Building a minibinder interface on a YgjP-like metallopeptidase domain, swap by swap

The target is a YgjP-like metallopeptidase domain-containing protein from Archaea. The surface covered by the binder is mixed. One long target helix offers a greasy stripe (Ile97, Ile100, Ile104) flanked by charged Arg93 and Glu96, with Phe89 further along. Beside it lie Ile32 on a strand, the charged loop residues Lys29, Glu30 and Lys31, and a patch formed by Tyr59, His63, His75, Phe79 and Met80. A binder here must satisfy both oily and polar neighbors.

Target sequence: MEKLKKLLIELKKEVGVDKDVKLKIVPMKEKIASLSIDTGILRLNRNVIEKLGEEELKYILLHELIHLKVNDVNHGSLFMEELEKYLEFEKTREIEIEMIKKLILEKRVR

The starting binder has 78 residues, and two of its helices face the target. Helix 1 lays Leu9, Val13, Ile14, Tyr17 and Trp21 along the long target helix. Helix 2 places Trp67 and Ile70 near target Ile32, and Glu71 beside target Lys31.

Starting binder sequence: MKKMSKEELAELVIETYGALWDYFKEKGADDIADYEKAKESGASEEKIKKEKRLVRRMRYAMVDSMWDLIEDTLEEAQ

This is the structural model for those sequences.
């Protein structure tokens, strides 16, 4: 929790998100994360978060913060243009492949 | 009922991810070229906006599809 809050604070500064963000870690079955743009409540999947390293966690937070910055849950072009400022497309691919490996191949999560 | 090992599932998902990534990257190149041609040809503002929407929609579909694939593996892994 404290590590994630520190990452969130750093990323909010970097991306330029002024809105309040309330971070909640909850069990989820089908989603990595869930964001309510209206309330600023960001839910992270406990089972996902437990398996991932700092780079993947930063990516998830960056992804959701960009939705807040562009104030829309449904835009590819604005979302993508913003994301490319912080991550190259090939780096995104590397991070997502590593997420897939960690999420599927992890056997013992405390 | 056919059940995959976790190693087999990971390989399948990564392979599928790579194919989807390559497909969208190539498809996006055509859409971007159409948008740039419309701008260079002095097309109407309406046509330029229409071509830009196609680029935007394709890139969004790409991000959505990759994220959906990752989330689908959460369901399969349980």
């Amino acid at each position: 929790m404290e590590k994630l809050k520190k990452l969130l604070i750093e990323l909010k500064k970097e991306v330029g998100v002024d809105k309040d963000v309330k971070l909640k870690i909850v069990p989820m079955k089908e989603k990595i994360a869930s964001l309510s743009i209206d309330t600023g409540i960001l839910r992270l999947n406990r089972n996902v978060i437990e398996k991932l390293g700092e780079e993947e966690l930063k990516y998830i937070l960056l992804h959701e913060l960009i939705h807040l910055k562009v104030n829309d849950v449904n835009h590819g072009s604005l979302f993508m243009e913003e994301l490319e400022k912080y991550l190259e497309f090939e780096k995104t691919r590397e991070i997502e492949i590593e997420m897939i490996k960690k999420l599927i191949l992890e056997k013992r999560v405390r | 009922m056919k059940k995959m090992s976790k190693e087999e599932l990971a390989e399948l998902v990564i392979e599928t991810y790579g194919a989807l990534w390559d497909y969208f990257k190539e498809k996006g190149a055509d859409d971007i070229a159409d948008y740039e041609k419309a701008k260079e040809s002095g097309a109407s503002e309406e046509k330029i906006k229409k071509e830009k929407r196609l680029v935007r929609r394709m890139r969004y579909a790409m991000v959505d599809s990759m994220w959906d694939l990752i989330e689908d593996t959460l369901e399969e892994a349980q």

All structures and binding effects described here were computed, not measured in a laboratory. Each mutant was compared with the working design, meaning the best predicted design up to that point.

1. The first mutant carried V63Y and E75A, both on helix 2. Val63 made only slight contact with target His63 and Met80, while Glu75 sat near target Glu30, a residue of the same charge. The pair was predicted to be helpful, and both swaps were kept. Tyr63 now packed on target Tyr59, His63 and Phe79 and hydrogen-bonded to Tyr59 and His63. Ala75 lightly touched Lys29 and Glu30. A likely reason is that tyrosine suits a patch both aromatic and polar, while alanine removes a charge clash; the two effects were not separated.

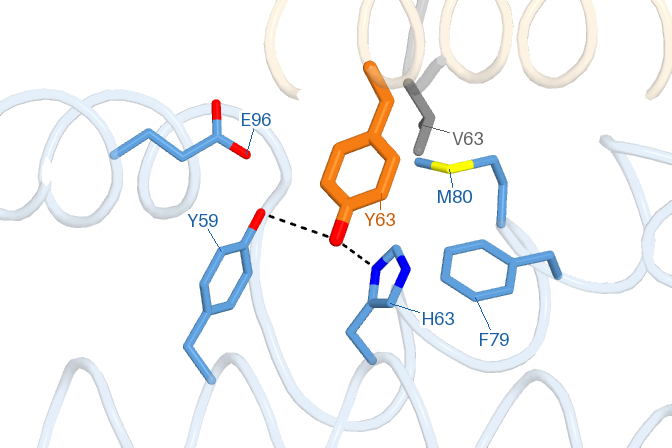
V63Y on the binder, with target residues Tyr59, His63, Phe79, Met80 and Glu96; the old side chain is gray, the new one orange and the target blue. Each close-up shows one of several predicted models, with close polar atoms joined by dashes; a bond that most other predictions lack is treated as absent in the text.

2. Next came K6R and L9N on helix 1, E71R on helix 2 and Q78H in the tail. Lys6 formed a salt bridge with target Glu106, and Leu9 packed on Ile104. Glu71 packed on Lys31 and Ile32, its side chain hydrogen-bonding to the backbone of Ile32; the Gln78 side chain did likewise with the backbone of Lys29. The mutant was a much poorer predicted binder, so the working design stood. The model could not place it with confidence, leaving no new contacts to read. One plausible factor is charge: arginine at 71 would face target Lys31.

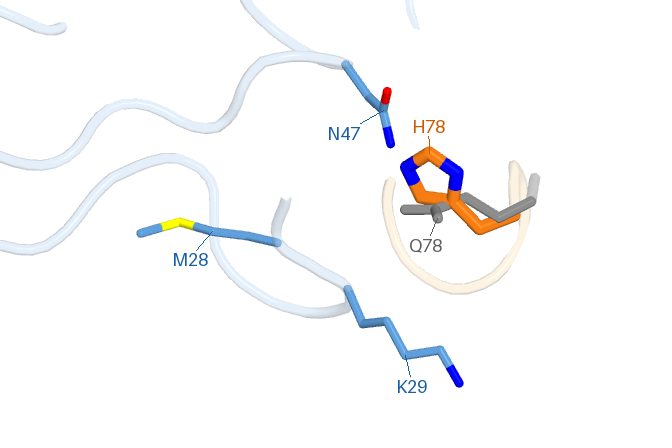
Q78H at the binder's tail, with target residues Met28, Lys29 and Asn47.

3. R56A and A77V were both on helix 2. Arg56 packed on target Ser77, Met80 and Glu81 and formed a salt bridge with Glu84; Ala77 only grazed Leu103 and Ile104. Together the swaps were predicted to boost binding strongly, and both were carried forward. Ala56 kept its contacts with Ser77 and Glu81, and Val77 packed on Ile104. Elsewhere, Glu71 gained a salt bridge with Lys31, while Tyr63 lost its hydrogen bond to Tyr59. The larger oily side chain at 77 may have helped beside Ile104. The contacts do not show why losing the Arg56 salt bridge was tolerated.

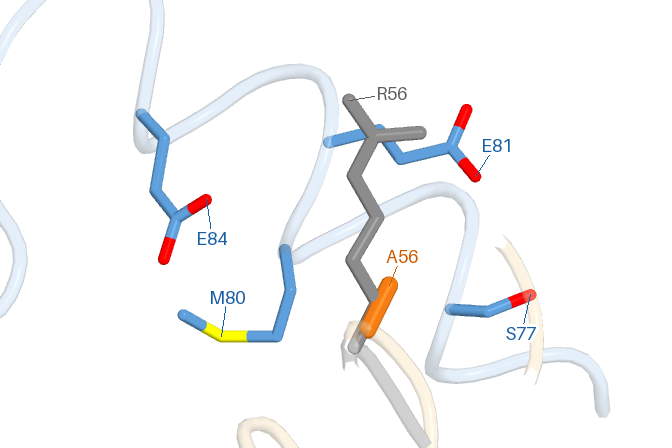
R56A on helix 2, with target residues Ser77, Met80, Glu81 and Glu84.

4. This mutant combined four helix 2 swaps: K52L, R57K, L74M and V77A, the last restoring the earlier alanine. Lys52 had no lasting target contact and Arg57 only brushed Ser77. Leu74 packed on target Ile32 and Val48, and Val77 on Ile104. The modelled interface deteriorated badly, and none of the swaps was adopted. No trustworthy placement emerged, so the new contacts are unknown. Losing oily bulk at 77 may have contributed, but four simultaneous changes leave the blame open.

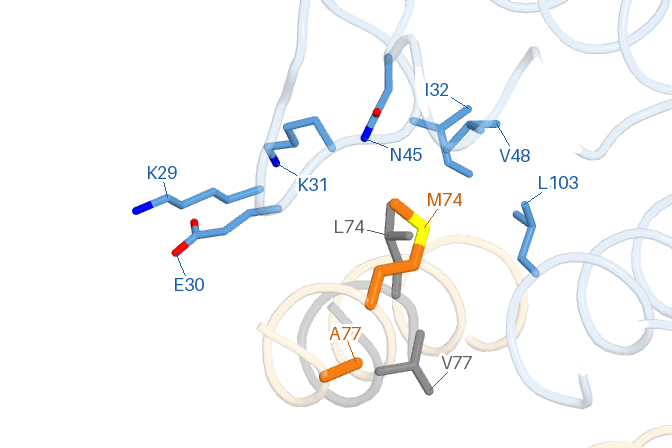
L74M and V77A on helix 2, with target residues Lys29, Glu30, Lys31, Ile32, Asn45, Val48 and Leu103.

5. Helix 2 then received R53V, Y63V, M66Y and I70T. Arg53 lightly touched target Ser77 and Glu81, and Met66 did the same with Glu96. Tyr63 packed on His63, Phe79, Met80 and Leu83 and hydrogen-bonded to His63, while Ile70 packed on Ile32, Glu96 and Ile100. The combination was computed to be highly unfavorable, and the working design was retained. Its pose was too uncertain to interpret. Two of the losses make chemical sense: valine cannot replace tyrosine's hydrogen bond at 63, and threonine is less oily than isoleucine at 70.

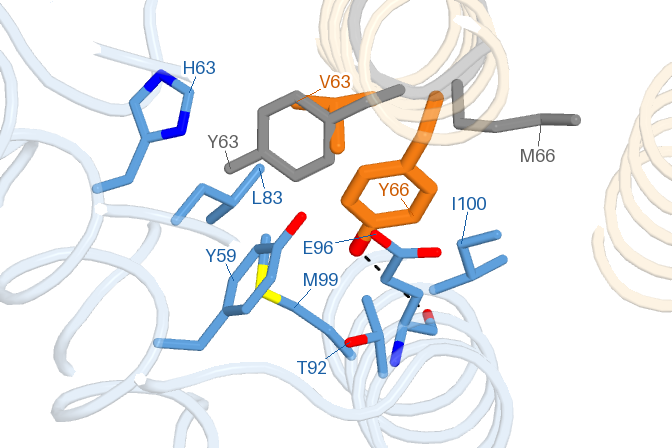
Y63V and M66Y on helix 2, with target residues Tyr59, His63, Leu83, Thr92, Glu96, Met99 and Ile100.

6. M66R and T73V also lay on helix 2. Met66 grazed target Glu96, and Thr73 packed on Ile104. Binding was predicted to diminish sharply, so both swaps were dropped. Yet Arg66 packed on Phe89 and Glu96, formed a salt bridge with Glu96 and hydrogen-bonded to Thr92, and Val73 stayed on Ile104. Meanwhile, Arg59 lost Met80, and Tyr60 exchanged Phe79 and Met80 for His75. The local gains do not explain the result, a reminder that an added salt bridge need not improve the whole prediction.

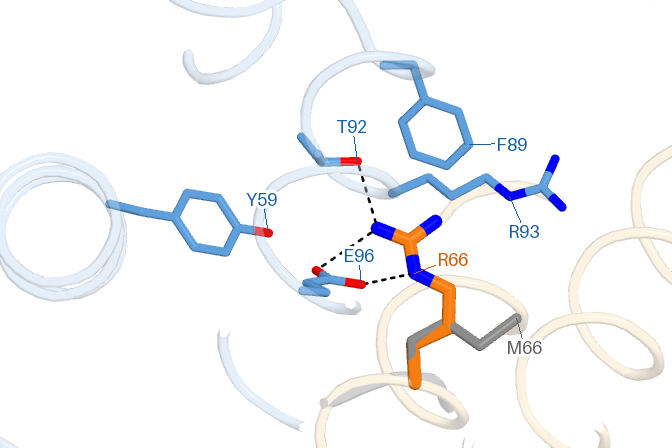
M66R on helix 2, with target residues Tyr59, Phe89, Thr92, Arg93 and Glu96.

7. R59Q and L74V were tried together on helix 2. Arg59 packed on target Met80, Glu84 and Phe89 and formed a salt bridge with Glu84; Leu74 packed on Ile32 and Val48. This was a poorer predicted binder, and the working design did not change. Gln59 merely brushed Met80 and Glu84. Val74 let go of Ile32 but packed on Glu30, Val48 and Leu103. The lost charge pairing at 59 is a reasonable suspect, though the pair was not split.

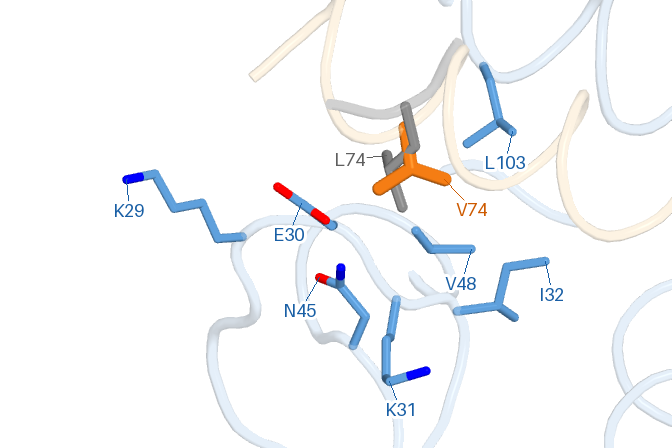
L74V on helix 2, with target residues Lys29, Glu30, Lys31, Ile32, Asn45, Val48 and Leu103.

8. Here M66R returned, now with R53Q. Arg53 had only light contact with target Ser77 and Glu81, and Met66 only light contact with Glu96. The mutant was predicted to be severely harmful, and neither swap entered the working design. Gln53 lost its target contacts. Arg66 again formed a salt bridge with Glu96 and a hydrogen bond to Thr92, while Arg59 moved off Met80 and Phe89. Both mutants with arginine at 66 scored poorly in different company; the contacts at that position do not say why.

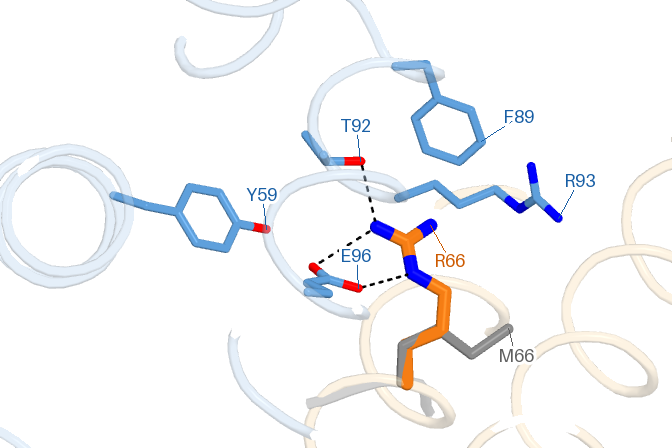
M66R on helix 2, in the mutant that also carries R53Q, with target residues Tyr59, Phe89, Thr92, Arg93 and Glu96.

9. Attention moved to helix 1 with Y17N and F24Y. Tyr17 packed on target Arg93, Glu96, Ile97 and Ile100 and hydrogen-bonded to Glu96, whereas Phe24 had no steady target contact. The modelled interface became much worse, and both swaps were rejected. Asn17 barely reached the four residues that tyrosine had covered, and Tyr24 still touched nothing steadily. Binder Leu9 also lost Ile104. A small polar side chain probably cannot replace tyrosine's broad aromatic packing.

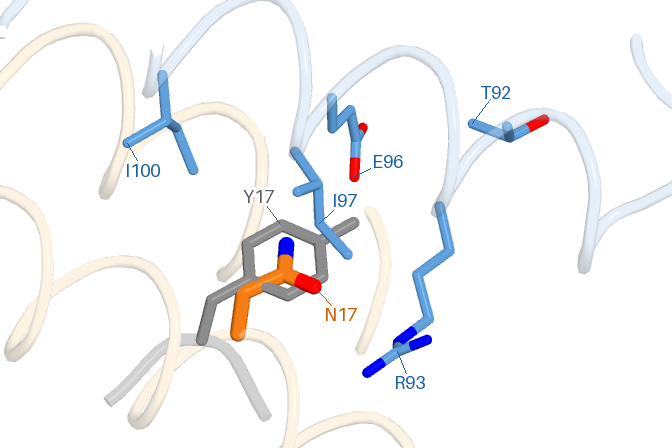
Y17N on helix 1, with target residues Thr92, Arg93, Glu96, Ile97 and Ile100.

10. T73V on helix 2 was joined by Q78N in the tail. Thr73 packed on target Ile104. The Gln78 side chain hydrogen-bonded to Asn47 and to the backbone of Met28 and Lys29, and it packed on Lys29. The pair was computed to be strongly unfavorable, leaving the working design as it was. Both new residues preserved those contacts almost exactly. Tyr60 lost Phe79, but nothing at the swapped positions accounts for so large a drop.

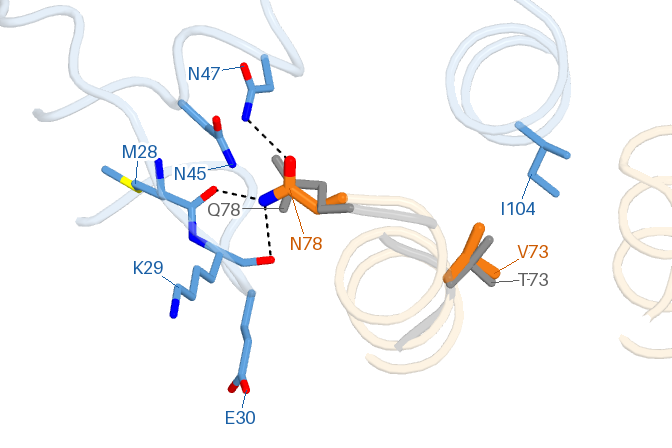
Q78N and T73V, with target residues Met28, Lys29, Glu30, Asn45, Asn47 and Ile104.

11. Q78N appeared again, this time with Y63H on helix 2. Tyr63 hydrogen-bonded to target His63 and packed on His63, Phe79, Met80 and Leu83; Gln78 had the tail contacts just described. The two swaps were predicted to be essentially harmless, with binding about the same, but the working design was not replaced. His63 of the binder kept the hydrogen bond to the target's own His63 and packed on that residue and Met80. Asn78 kept its hydrogen bonds but not its packing on Lys29. Histidine, also aromatic and polar, may preserve enough of tyrosine's character.

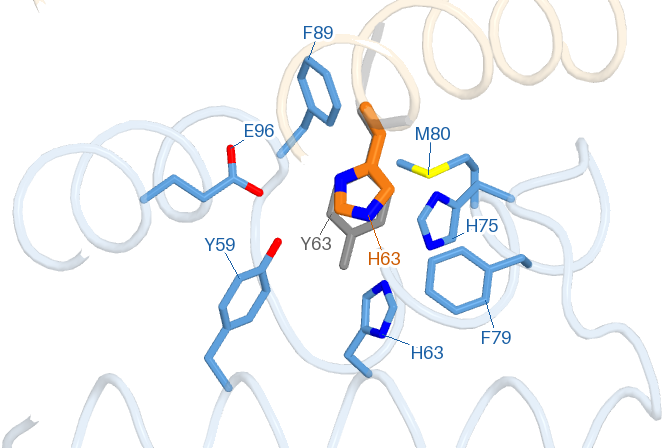
Y63H on helix 2, with target residues Tyr59, His63, His75, Phe79, Met80, Phe89 and Glu96.

12. Y17F on helix 1 was paired with E71T on helix 2. Tyr17 had its wide packing and its hydrogen bond to target Glu96. Glu71 packed on Lys31 and Ile32, formed a salt bridge with Lys31 and hydrogen-bonded through its side chain to the backbone of Ile32. This was a far poorer predicted binder, and the swaps went no further. Phe17 kept all the packing but lost the hydrogen bond; Thr71 only grazed Glu30 and Ile32. The likely cost is lost polar pairing, at one position or both.

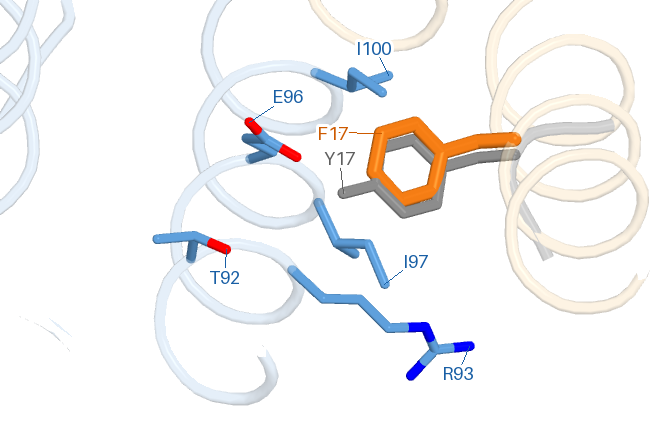
Y17F on helix 1, with target residues Thr92, Arg93, Glu96, Ile97 and Ile100.

13. Three helix 1 swaps, K6W, A10Y and G18S, were combined with Y63R on helix 2. Lys6 grazed target Ile104 and Leu105, Ala10 packed on both, and Gly18 had no steady contact. Tyr63 held its place on His63, Phe79, Met80 and Leu83. Binding was predicted to diminish, so the working design was preserved. Trp6 packed on Ile104, and Tyr10 spread across Ile100, Lys101, Ile104 and Leu105. Arg63, however, lost His63 and Phe79, keeping Met80 and Leu83 and gaining a hydrogen bond to Thr92. Extra aromatic packing on helix 1 evidently did not rescue the mutant; losing the aromatic ring at 63 may have hurt.

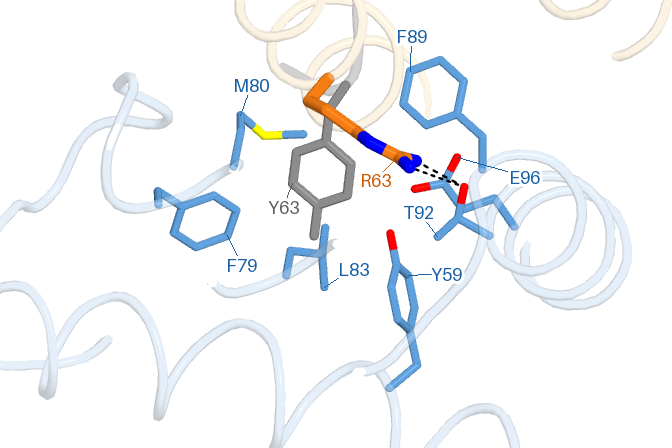
Y63R on helix 2, with target residues Tyr59, Phe79, Met80, Leu83, Phe89, Thr92 and Glu96.

14. W21Q on helix 1 came with R53S on helix 2. Trp21 packed on target Phe89, Glu90 and Arg93, while Arg53 only brushed Ser77 and Glu81. The combination was predicted to be very harmful and was discarded. Gln21 still packed on Phe89 and Arg93 and hydrogen-bonded to Arg93, but it lost Glu90. Ser53 had no steady contact. Glutamine lacks tryptophan's large aromatic surface, a plausible cost next to Phe89.

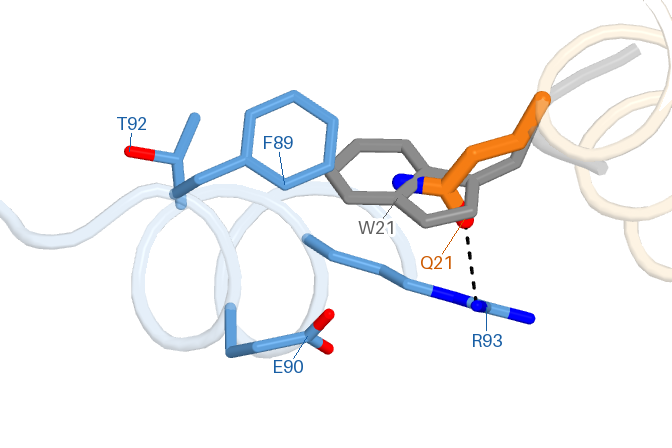
W21Q on helix 1, with target residues Phe89, Glu90, Thr92 and Arg93.

15. R59V and L74K were both on helix 2. Arg59 packed on target Met80, Glu84 and Phe89 and paired with Glu84 by charge; Leu74 packed on Ile32 and Val48. The modelled interface suffered a large deterioration, and the working design carried on unchanged. With no reliable pose, the replacement contacts cannot be described. Valine cannot form the salt bridge at 59, and a charged lysine is a poor match for the oily pair near 74; either could have contributed.

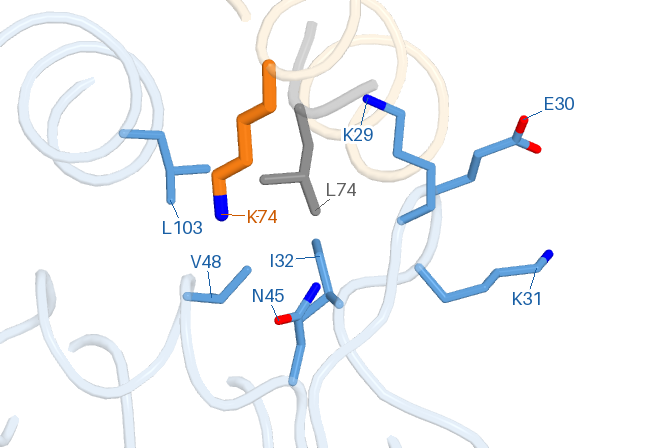
L74K on helix 2, laid onto the earlier design's pose, with target residues Lys29, Glu30, Lys31, Ile32, Asn45, Val48 and Leu103.

16. L9M on helix 1 met I70W on helix 2. Leu9 packed on target Ile104, and Ile70 on Ile32, Glu96 and Ile100. The mutant was computed to be markedly unfavorable, and neither swap was retained. The predicted arrangement was again too uncertain for contact reading. Tryptophan is much larger than isoleucine and may not fit at 70, although the effect of methionine at 9 was not isolated.

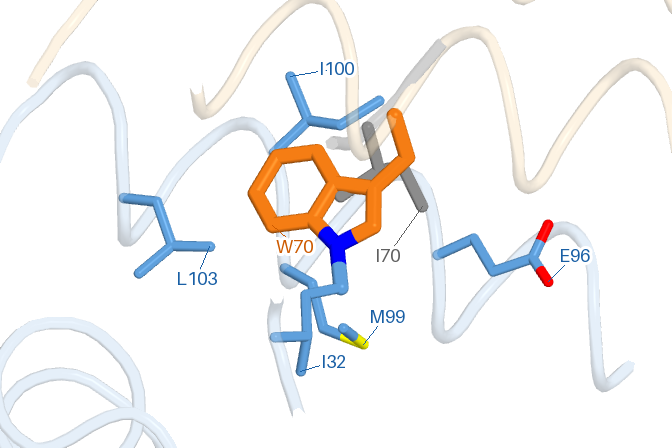
I70W on helix 2, with target residues Ile32, Glu96, Met99, Ile100 and Leu103.

17. W21Q was tried again, now with Q78L in the tail. Trp21 packed on target Phe89, Glu90 and Arg93. Gln78 hydrogen-bonded to Asn47 and to the backbone of Met28 and Lys29. A steep loss of binding was predicted, and the working design remained in place. Gln21 kept only Arg93, by packing and a hydrogen bond, and Leu78 packed on Asn47 alone. Leucine's side chain cannot hydrogen-bond, so lost polar contacts at the tail may have added to the lost aromatic packing at 21.

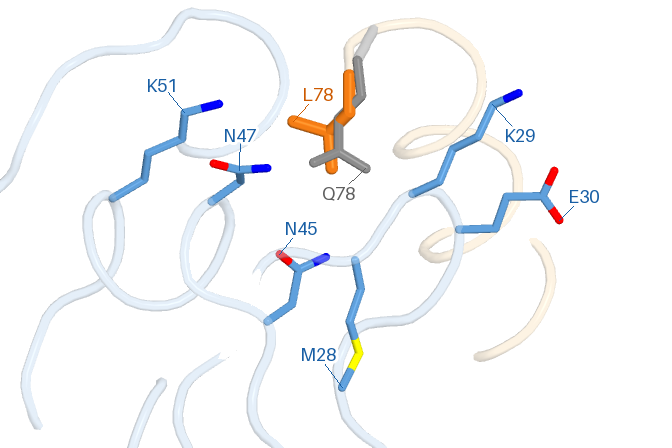
Q78L at the binder's tail, with target residues Met28, Lys29, Glu30, Asn45, Asn47 and Lys51.

18. V13N on helix 1 was coupled with R53K on helix 2. Val13 packed on target Ile100 and Ile104; Arg53 lightly touched Ser77 and Glu81. The result was a drastically poorer predicted binder, and both swaps were left out. Asn13 kept Ile104 but lost Ile100, while Lys53 made no steady contact. A polar side chain is an unlikely match for two isoleucines, which probably explains part of the drop.

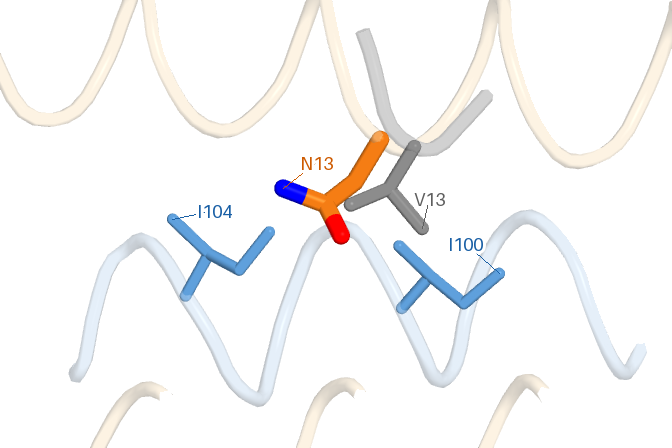
V13N on helix 1, with target residues Ile100 and Ile104.

19. Four helix 2 swaps came together: A56L, Y60S, I70L and L74V. Ala56 packed on target Ser77 and Glu81, and Tyr60 on Gly76, Phe79 and Met80. Ile70 packed on Ile32, Glu96 and Ile100, and Leu74 on Ile32 and Val48. The set was predicted to be helpful, and all four swaps joined the working design. Leu56 added Met80, Leu70 added Met99, and Val74 packed on Glu30 and Val48. The Ser60 side chain hydrogen-bonded to the backbone of His75. Lys52 gained a salt bridge with Glu84 as Arg59 lost its own. Better oily contact at 56 and 70 may have helped, but no single swap can take the credit.

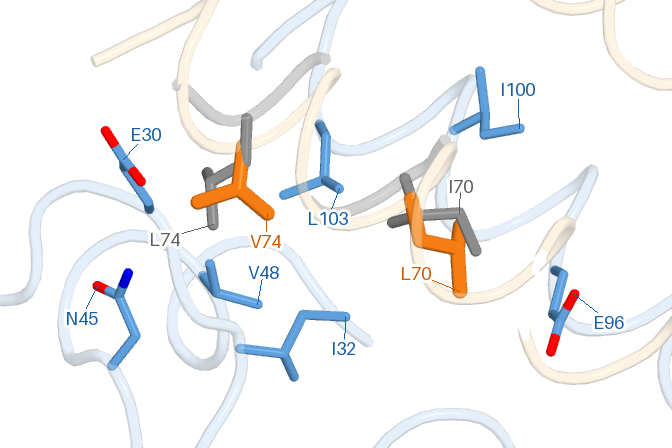
L74V and I70L on helix 2, with target residues Glu30, Ile32, Asn45, Val48, Glu96, Ile100 and Leu103.

The mutant from paragraph 19 was the best predicted design overall, and a much better predicted binder than the start. It differs from the start by R56L, Y60S, V63Y, I70L, L74V, E75A and A77V.

Final binder sequence: MKKMSKEELAELVIETYGALWDYFKEKGADDIADYEKAKESGASEEKIKKEKRLVLRMRSAMYDSMWDLLEDTVAEVQ

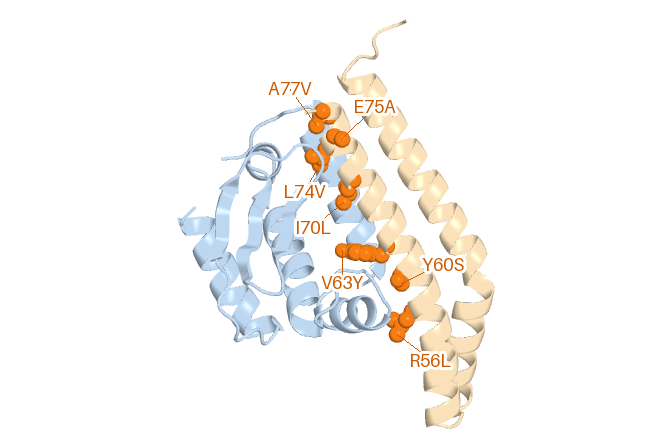
The whole final complex, with the target pale blue, the binder pale orange, and the side chains that differ from the start shown as orange spheres.

What does this target want from a binder? Along its long helix, the predictions favored oily side chains at binder positions 9, 13 and 14, facing Ile100 and Ile104. Asparagine at 13 appeared only in a much poorer mutant, as did asparagine or methionine at 9. Tyrosine at 17 combined packing with a hydrogen bond to Glu96, and neither asparagine nor phenylalanine appeared in a successful mutant. Tryptophan at 21 covered Phe89 and Arg93; glutamine failed there in two different pairings.

On helix 2, position 63 favored an aromatic side chain that can also hydrogen-bond. Tyrosine served well and histidine seemed tolerable, while mutants with valine or arginine did worse. Position 70 favored a mid-sized oily residue, isoleucine or leucine, over threonine or tryptophan. At 74, valine appeared in both a poorer and a better mutant, so its partners matter; lysine and methionine appeared only in much poorer ones. Leucine at 56 and valine at 77 suited their oily neighbors, though always alongside other swaps.

Charge needs care. Glutamate at 71 complements Lys31, and the mutants that replaced it did badly, whereas a negative charge at 75 sits too near Glu30. Arginine at 59 was worth keeping in the mutants tested, even though its salt bridge was absent from the final model. In the tail, a side chain that can hydrogen-bond looks suitable at 78: asparagine was tolerated once, but its other pairing failed. Finally, positions 53, 66 and 73 are best left alone on this evidence, since every mutant that changed them was predicted to be much poorer, for reasons the contacts do not reveal.